The target is acylphosphatase from Acinetobacter.

Target sequence: MQQGFYLTVMGKVQGVGYRRWFAKQAQAKGLTGYVKNLANGEVEAVIYGERCAVQEMLDQSLVGPSRAEVTYLHYRSYDQTDDQGFSIVR

Starting minibinder sequence: EDILLSELSEEEREEIYNEAGDRADDRVEELIEHIEEAGLEESEEGERLYEAAHRLYERFIRRLRRVESLREVLELARAFREEHRALQ

Predicted complex (target, then binder):
């Protein structure tokens, strides 16, 4: 069963390799979508794919790479139809 | 040509800040990749590099919000790239 989420990640999440880490995790799980830095210091992402893989990615998003310090994760359901893979958006 | 940031809309200013910040973050990501390729991610040297890179990044972001012109943005970005390169 396919599932999608839009997420906003808060904390020490820019300048720590979060986008690179996120994309590698999502690609390894076969998810589509993107990850992008926001001007307010947060990271936004869309993930779409198999339900179990999406749920694992949500859990991992709270962890991040070793130098990240995620303080809050907001997410909501999101339908995705156009992405062909997973990318870092600038 | 020197463009004053005060002459731009808030949306235009935020776009400039975001682009400059993304480029700086790209440099941090490149350093992290190099640390991993060298097998240093759990070493004292790798830890030192992570901390130094993050400190430079945070200082860059803080200073970026205080510049008054596009020329100053570009000068700050150049200085950051030089400082980042010197870490290695």
């Amino acid at each position: 069963m396919q599932q999608g989420f839009y997420l906003t990640v808060m904390g020490k999440v820019q300048g720590v390799g979060y986008r690179r880490w996120f994309a590698k995790q999502a690609q390894a799980k076969g998810l589509t979508g993107y990850v992008k830095n926001l001007a307010n210091g947060e990271v936004e992402a869309v993930i779409y794919g198999e339900r179990c893989a999406v749920q694992e990615m949500l859990d991992q998003s709270l962890v991040g790479p070793s130098r990240a310090e995620v303080t809050y994760l907001h997410y909501r359901s999101y339908d995705q139809t156009d992405d062909q893979g997973f990318s870092i958006v600038r | 040509e020197d463009i004053l940031l005060s002459e731009l809309s808030e949306e235009e200013r935020e776009e400039i800040y975001n682009e400059a910040g993304d480029r700086a973050d790209d440099r941090v990501e490149e350093l992290i990749e190099h640390i991993e390729e060298a097998g240093l991610e759990e070493s004292e040297e790798g830890e030192r590099l992570y901390e130094a890179a993050h400190r430079l990044y945070e200082r860059f972001i803080r200073r970026l919000r205080r510049v008054e012109s596009l020329r100053e943005v570009l000068e700050l970005a150049r200085a950051f790239r030089e400082e980042h390169r010197a870490l290695q």

None of these binders was made or assayed, so every structure and every effect on binding is a computed prediction.

## Candidate 1: positions 25 and 36

The starting design, which served as the first template, received two mutations in helix 1: D to I at position 25 and E to K at position 36. D25 had formed a salt bridge with target R19 and hydrogen bonds to N37 and the G15 backbone, while E36 had paired with target R20.

The predicted outcome was a decline in binding. The candidate could not be placed reliably on the target and was dropped. Both mutations removed an acid facing an arginine, so either could have been responsible.

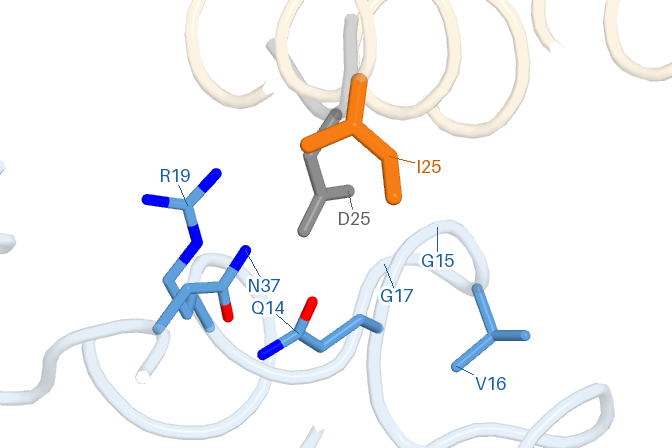
D to I at position 25 near target G15, R19 and N37, with the old side chain gray, the new one orange and target residues blue. These views use one predicted model apiece and draw its polar contacts as dashes; only those that persist from model to model count as bonds in the text.

## Candidate 2: position 50

In helix 2, Y50 had rested against target R67. Given Y to W at position 50, the candidate was expected to roughly equal the template in binding. The larger ring kept R67 and also reached target V16, but this brought no evident benefit, and the tyrosine stayed.

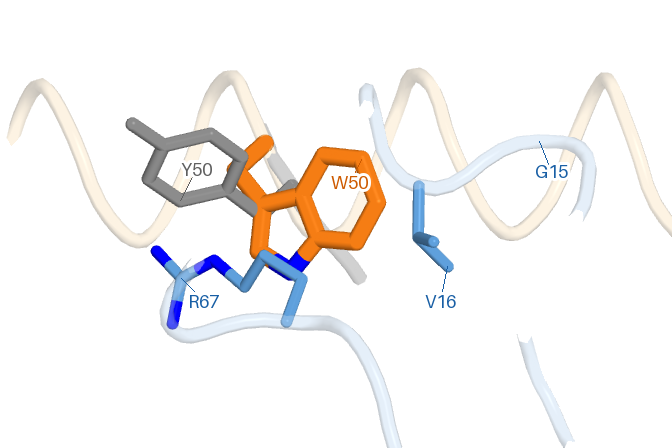
Y to W at position 50, with target G15, V16 and R67.

## Candidate 3: positions 22 and 30

The mutations were D to S at position 22 and E to D at position 30, both in helix 1. D22 had hydrogen-bonded to target N37, whereas E30 had no lasting target contact.

Under these mutations, the modelled interface became stronger, and the candidate became the template. S22 made a backbone hydrogen bond with target R19, and D30 stayed out of the interface. Binder N18 and E29 gained hydrogen bonds to the target backbone, although V28 lost contact with target G15. The small serine may have let the helix settle differently, but neither mutation was tried alone.

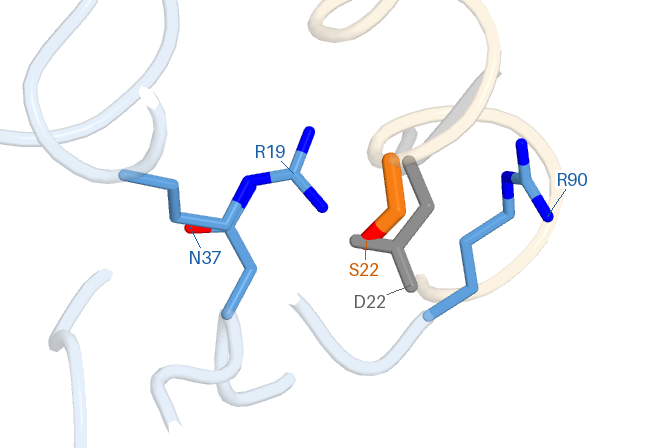
D to S at position 22, with target R19, N37 and R90.

## Candidate 4: positions 18 and 65

This candidate combined N to K at position 18, in helix 1, with R to Q at position 65, in helix 2. N18 had hydrogen-bonded to the backbone of target N37 and lain against L38 and A39; R65 had only grazed A39.

The pair was predicted to be highly detrimental to binding and was discarded. K18 put a positive charge near the target's K36, and Q65 made no steady contact. Repulsion between the lysines was a plausible cause, though position 65 could have contributed.

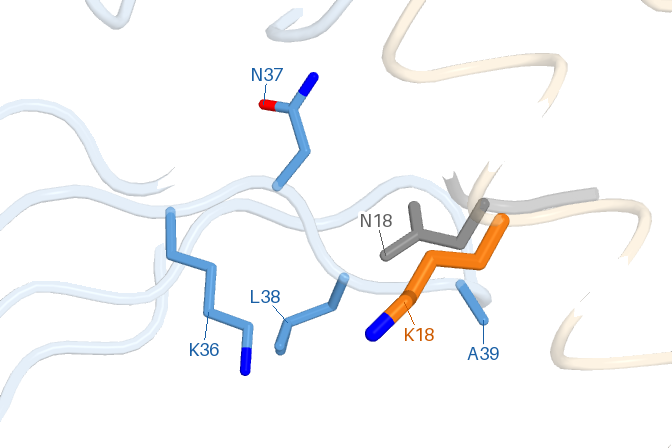
N to K at position 18, with target K36, N37, L38 and A39.

## Candidate 5: positions 47 and 66

Helix 2 received E to K at position 47 and R to A at position 66. E47 had formed a salt bridge with target R67, while binder R66 had no steady partner on the target.

The computed result was weaker binding, so the template was kept. K47 only brushed R67, and A66 remained uninvolved. Elsewhere, binder E33 gained a salt bridge to target R20 and E36 lost one to K24. Reversing the charge opposite R67 seemed the likelier cause.

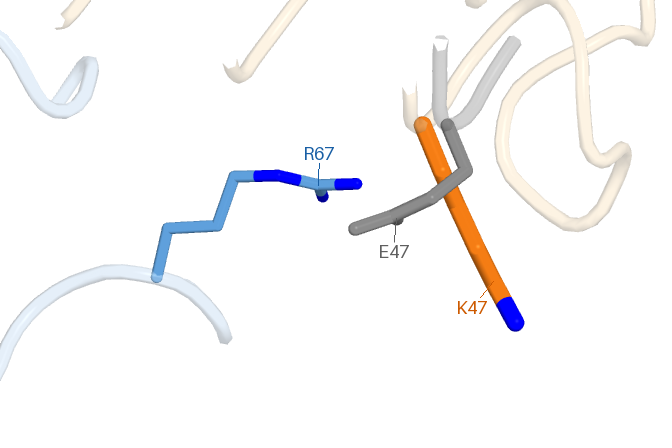
E to K at position 47, with target R67.

## Candidate 6: position 54

H54, in helix 2, had hydrogen-bonded to the backbone of target G15. With H to Y at position 54, the candidate was expected to surpass the template, and it took its place.

Y54 gave up the hydrogen bond and lay across target K12, G15 and V16. Binder V28 and I32 also settled against G15 and V16, and S22 against R90, while N18 lost its hydrogen bond. Glycine leaves a loop's backbone exposed, and covering this surface with a broad ring was probably worth more than the polar contact.

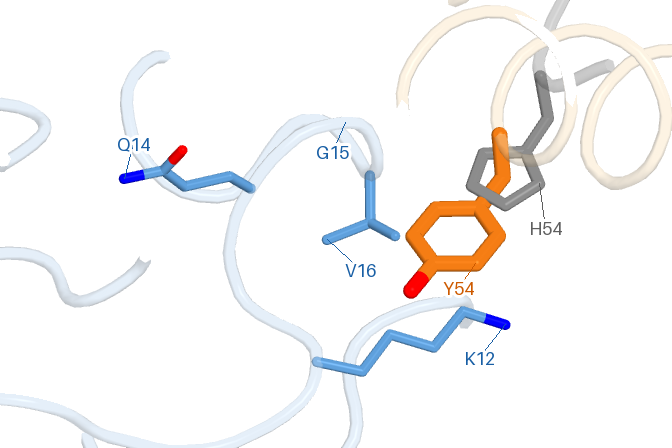
H to Y at position 54, with target K12, Q14, G15 and V16.

## Candidate 7: positions 51 and 65

The mutations were E to M at position 51 and R to W at position 65. E51 had made a salt bridge with target R67, and in this template R65 hydrogen-bonded to the backbone of target A39.

Under this pair, the modelled interface became much weaker, and neither was retained. M51 had no steady contact, and W65 leaned on A39 without the hydrogen bond. Binder Y54 lost target V16, and contacts around target R20 rearranged. Nonpolar bulk apparently substituted poorly for the polar interactions, though the two effects could not be separated.

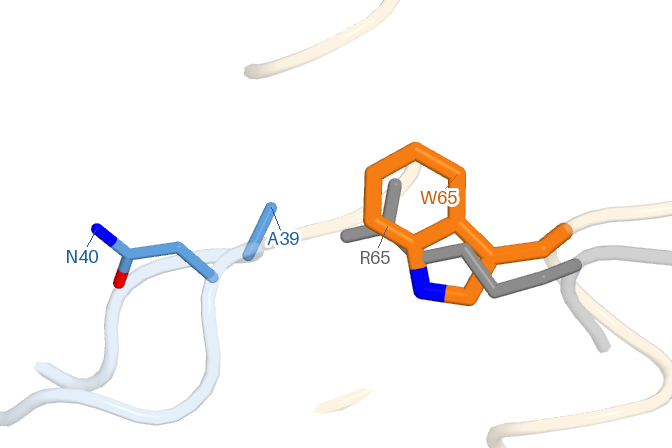
R to W at position 65, with target A39 and N40.

## Candidate 8: position 18

By this stage, binder N18 made only glancing contact with the target stretch from K36 to A39. The mutation N to I at position 18 was predicted to benefit binding and was carried forward.

I18 sat against target A39. A nonpolar side chain likely suited the alanine's methyl group better than a loosely engaged amide, without bringing a charge near the target's K36 as lysine had.

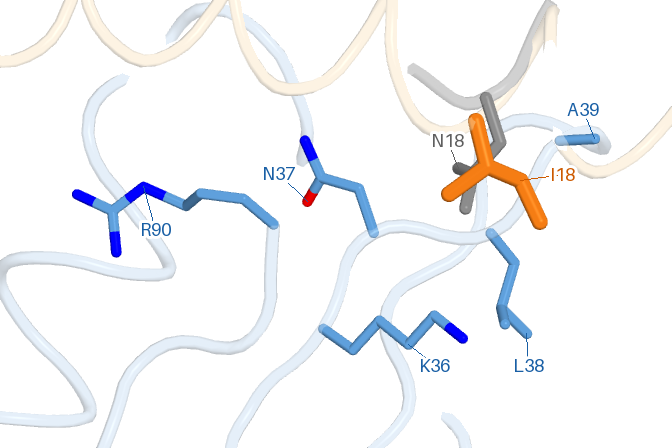
N to I at position 18, with target K36, N37, L38 and A39.

## Candidate 9: positions 35 and 41

The binder received I to L at position 35, in helix 1, and E to D at position 41, in the following loop. Neither original residue had steadily touched the target.

The predicted outcome was a decline, and both mutations were dropped. L35 stayed clear of the target, and D41 made a backbone hydrogen bond with target R67. Binder E29 and Y50 gained polar contacts, but E51 lost its salt bridge to R67 and Y54 lost V16. These conservative mutations may have shifted the helices at the expense of more useful contacts.

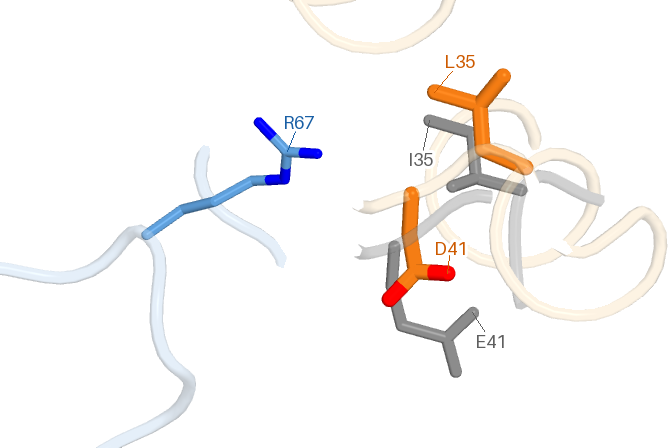
E to D at position 41 and I to L at position 35, with target R67.

## Candidate 10: position 49

L49, in helix 2, had no persistent target contact. Given L to I at position 49, the candidate was expected to fall short of the template in binding and was set aside.

I49 made no steady contact either, so the contacts did not explain the result. Isoleucine branches close to the backbone and may have fitted the helix less well.

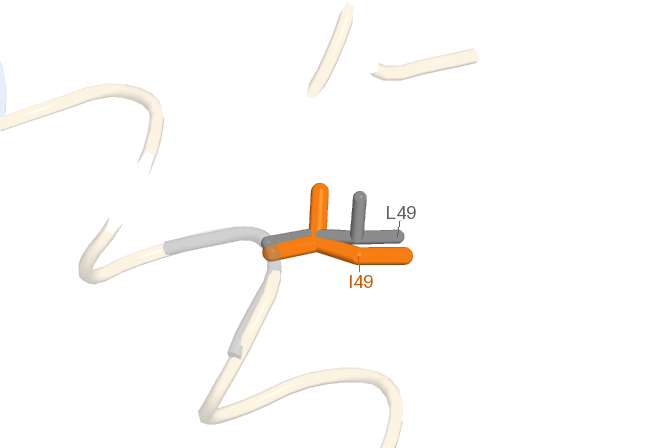
L to I at position 49, with no target residue close enough to draw.

## Candidate 11: positions 25 and 26

This candidate carried D to Q at position 25 and D to A at position 26. D25 had engaged target G15, R19 and N37, and D26 had formed salt bridges with target R19 and R90.

Under these mutations, the predicted interface became far weaker, and the template stood. As with candidate 1, no reliable binding arrangement emerged. Glutamine can hydrogen-bond but has no charge, which suggested that R19 and R90 needed acidic partners here. Both candidates lacked D25, although each had a second mutation.

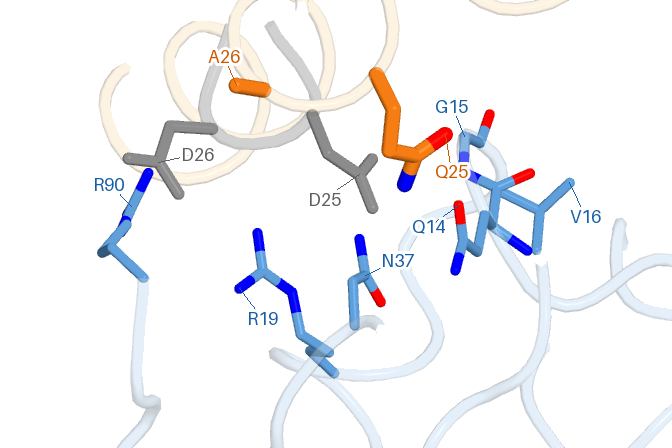
D to Q at position 25 and D to A at position 26, with target G15, R19, N37 and R90.

## Candidate 12: positions 51 and 54

Helix 2 received E to Y at position 51 and Y to Q at position 54. E51 had paired with target R67, and Y54 had covered target K12, G15 and V16.

The combination was predicted to be very detrimental and was not kept. Y51 scarcely reached R67, Q54 only skimmed G15 and V16, and binder I32 lost V16. Giving up both a salt bridge and the aromatic cover of the loop probably accounted for the large drop.

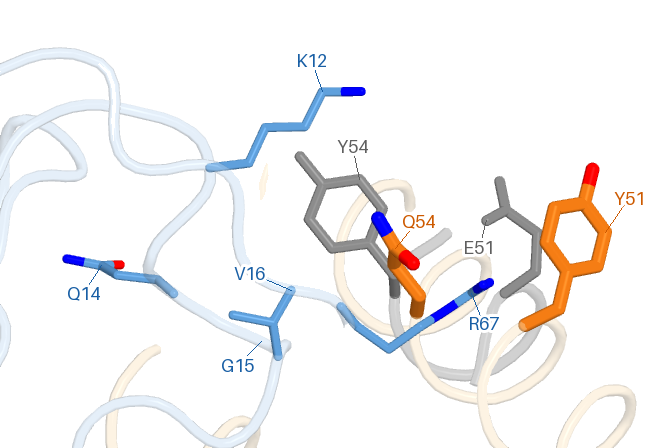
E to Y at position 51 and Y to Q at position 54, with target K12, G15, V16 and R67.

## Candidate 13: positions 22 and 32

The mutations were S to D at position 22, restoring the starting residue, and I to R at position 32. S22 had rested against target R90, and I32 against target V16.

The computed outcome was a steep decline in binding, and the candidate was discarded. D22 gained a salt bridge to target R19 and a hydrogen bond to N37, but binder D25 and E29 lost their close packing with R19, as did D26 with R90. R32 made only faint contact with target V16, G17 and P65. Placing a charge against valine was a likely liability, though the aspartate may also have displaced its neighbours.

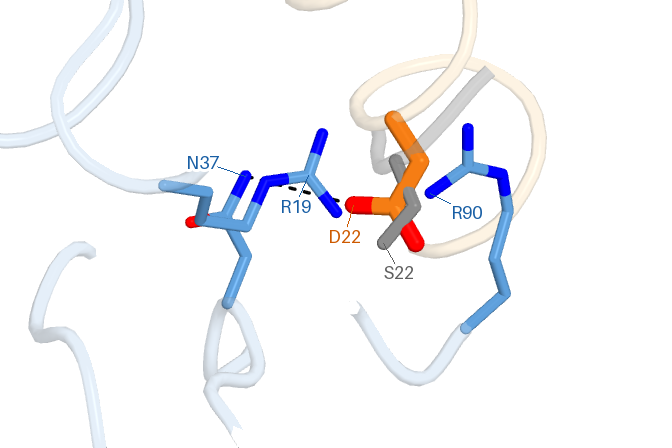
S to D at position 22, with target R19, N37 and R90.

## Candidate 14: positions 57 and 65

This candidate combined Y to F at position 57 with R to H at position 65. Y57 had lain against target Q14 and G15 and hydrogen-bonded to Q14; R65 had hydrogen-bonded to the backbone of target A39.

Given these mutations, the candidate was expected to outperform the template, which it replaced. F57 kept the ring contacts, H65 kept the bond to A39, and binder S22 gained a hydrogen bond to target R19. The tyrosine hydroxyl appeared dispensable, and histidine may have helped by bringing less positive charge to a basic surface. Neither could be credited alone.

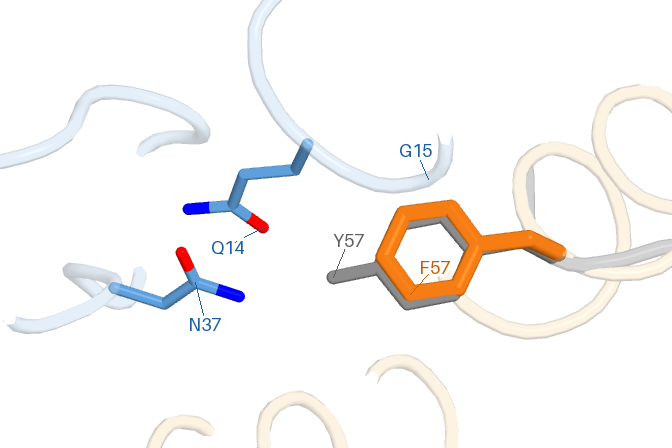
Y to F at position 57, with target Q14, G15 and N37.

## Candidate 15: position 14

Binder E14, in helix 1, had just grazed target A39. Under E to L at position 14, the modelled interface became neither clearly stronger nor weaker, and the template was retained.

L14 was equally marginal, probably too peripheral to matter much. The hydrogen bonds from binder S22 to target R19 and from H65 to A39 disappeared without an evident penalty.

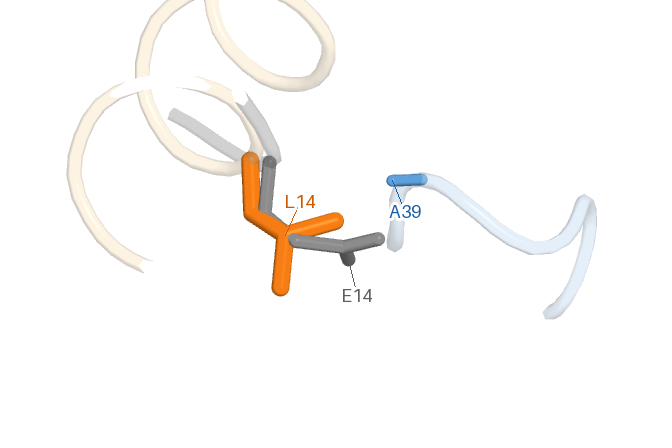
E to L at binder position 14, with target A39.

## Candidate 16: position 16

Binder I16, in helix 1, had no steady target contact. The mutation I to V at position 16 was predicted to be about neutral for binding and was not adopted. The valine also stayed off the target, and the binder apparently tolerated the slightly smaller side chain.

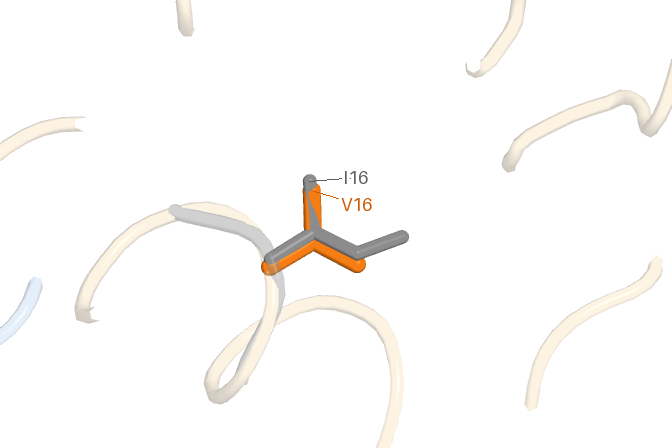
I to V at binder position 16, with no target residue near enough to draw.

## The final design and what the target favored

Candidate 14 was the best overall, with far better predicted binding than the start and a confidently modelled interface. It carried N to I at position 18, D to S at 22, E to D at 30, H to Y at 54, Y to F at 57 and R to H at 65.

Final sequence: EDILLSELSEEEREEIYIEAGSRADDRVEDLIEHIEEAGLEESEEGERLYEAAYRLFERFIRRLHRVESLREVLELARAFREEHRALQ

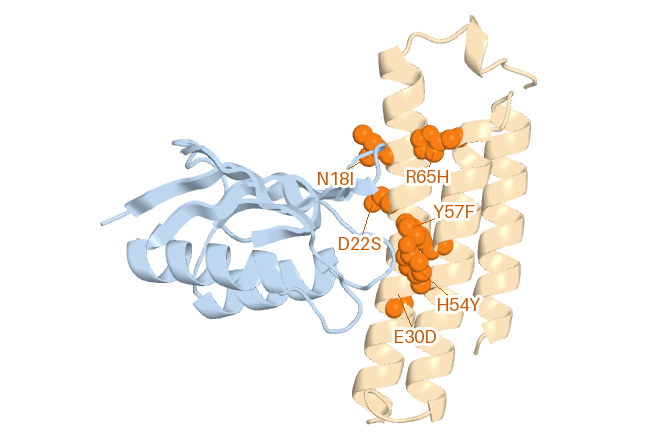
The final complex, with the target pale blue, the binder pale orange and side chains that differ from the start as orange spheres.

The predictions favored acids opposite the target's basic residues. In helix 1, D25, D26 and E29 surrounded target R19, with D26 also reaching R90, and E36 paired with R20 and K24. In helix 2, E47 and E51 held target R67.

They also favored nonpolar cover for the target loop from K12 to V16, supplied by binder V28, I32, Y54 and F57, and isoleucine at position 18 against target L38 and A39. The mutations at 54 and 18 were the gains shown in isolation. A small serine at 22 and histidine at 65 were favored only alongside other mutations.

On this mostly paired evidence, the predictions argued against removing the acids at 25, 26, 36, 47 or 51, adding positive charge at 18, 32, 36 or 47, and replacing the ring at 54 with glutamine. Extra bulk at 50 offered no predicted gain, and even conservative mutations outside the interface, as at 49, could weaken predicted binding.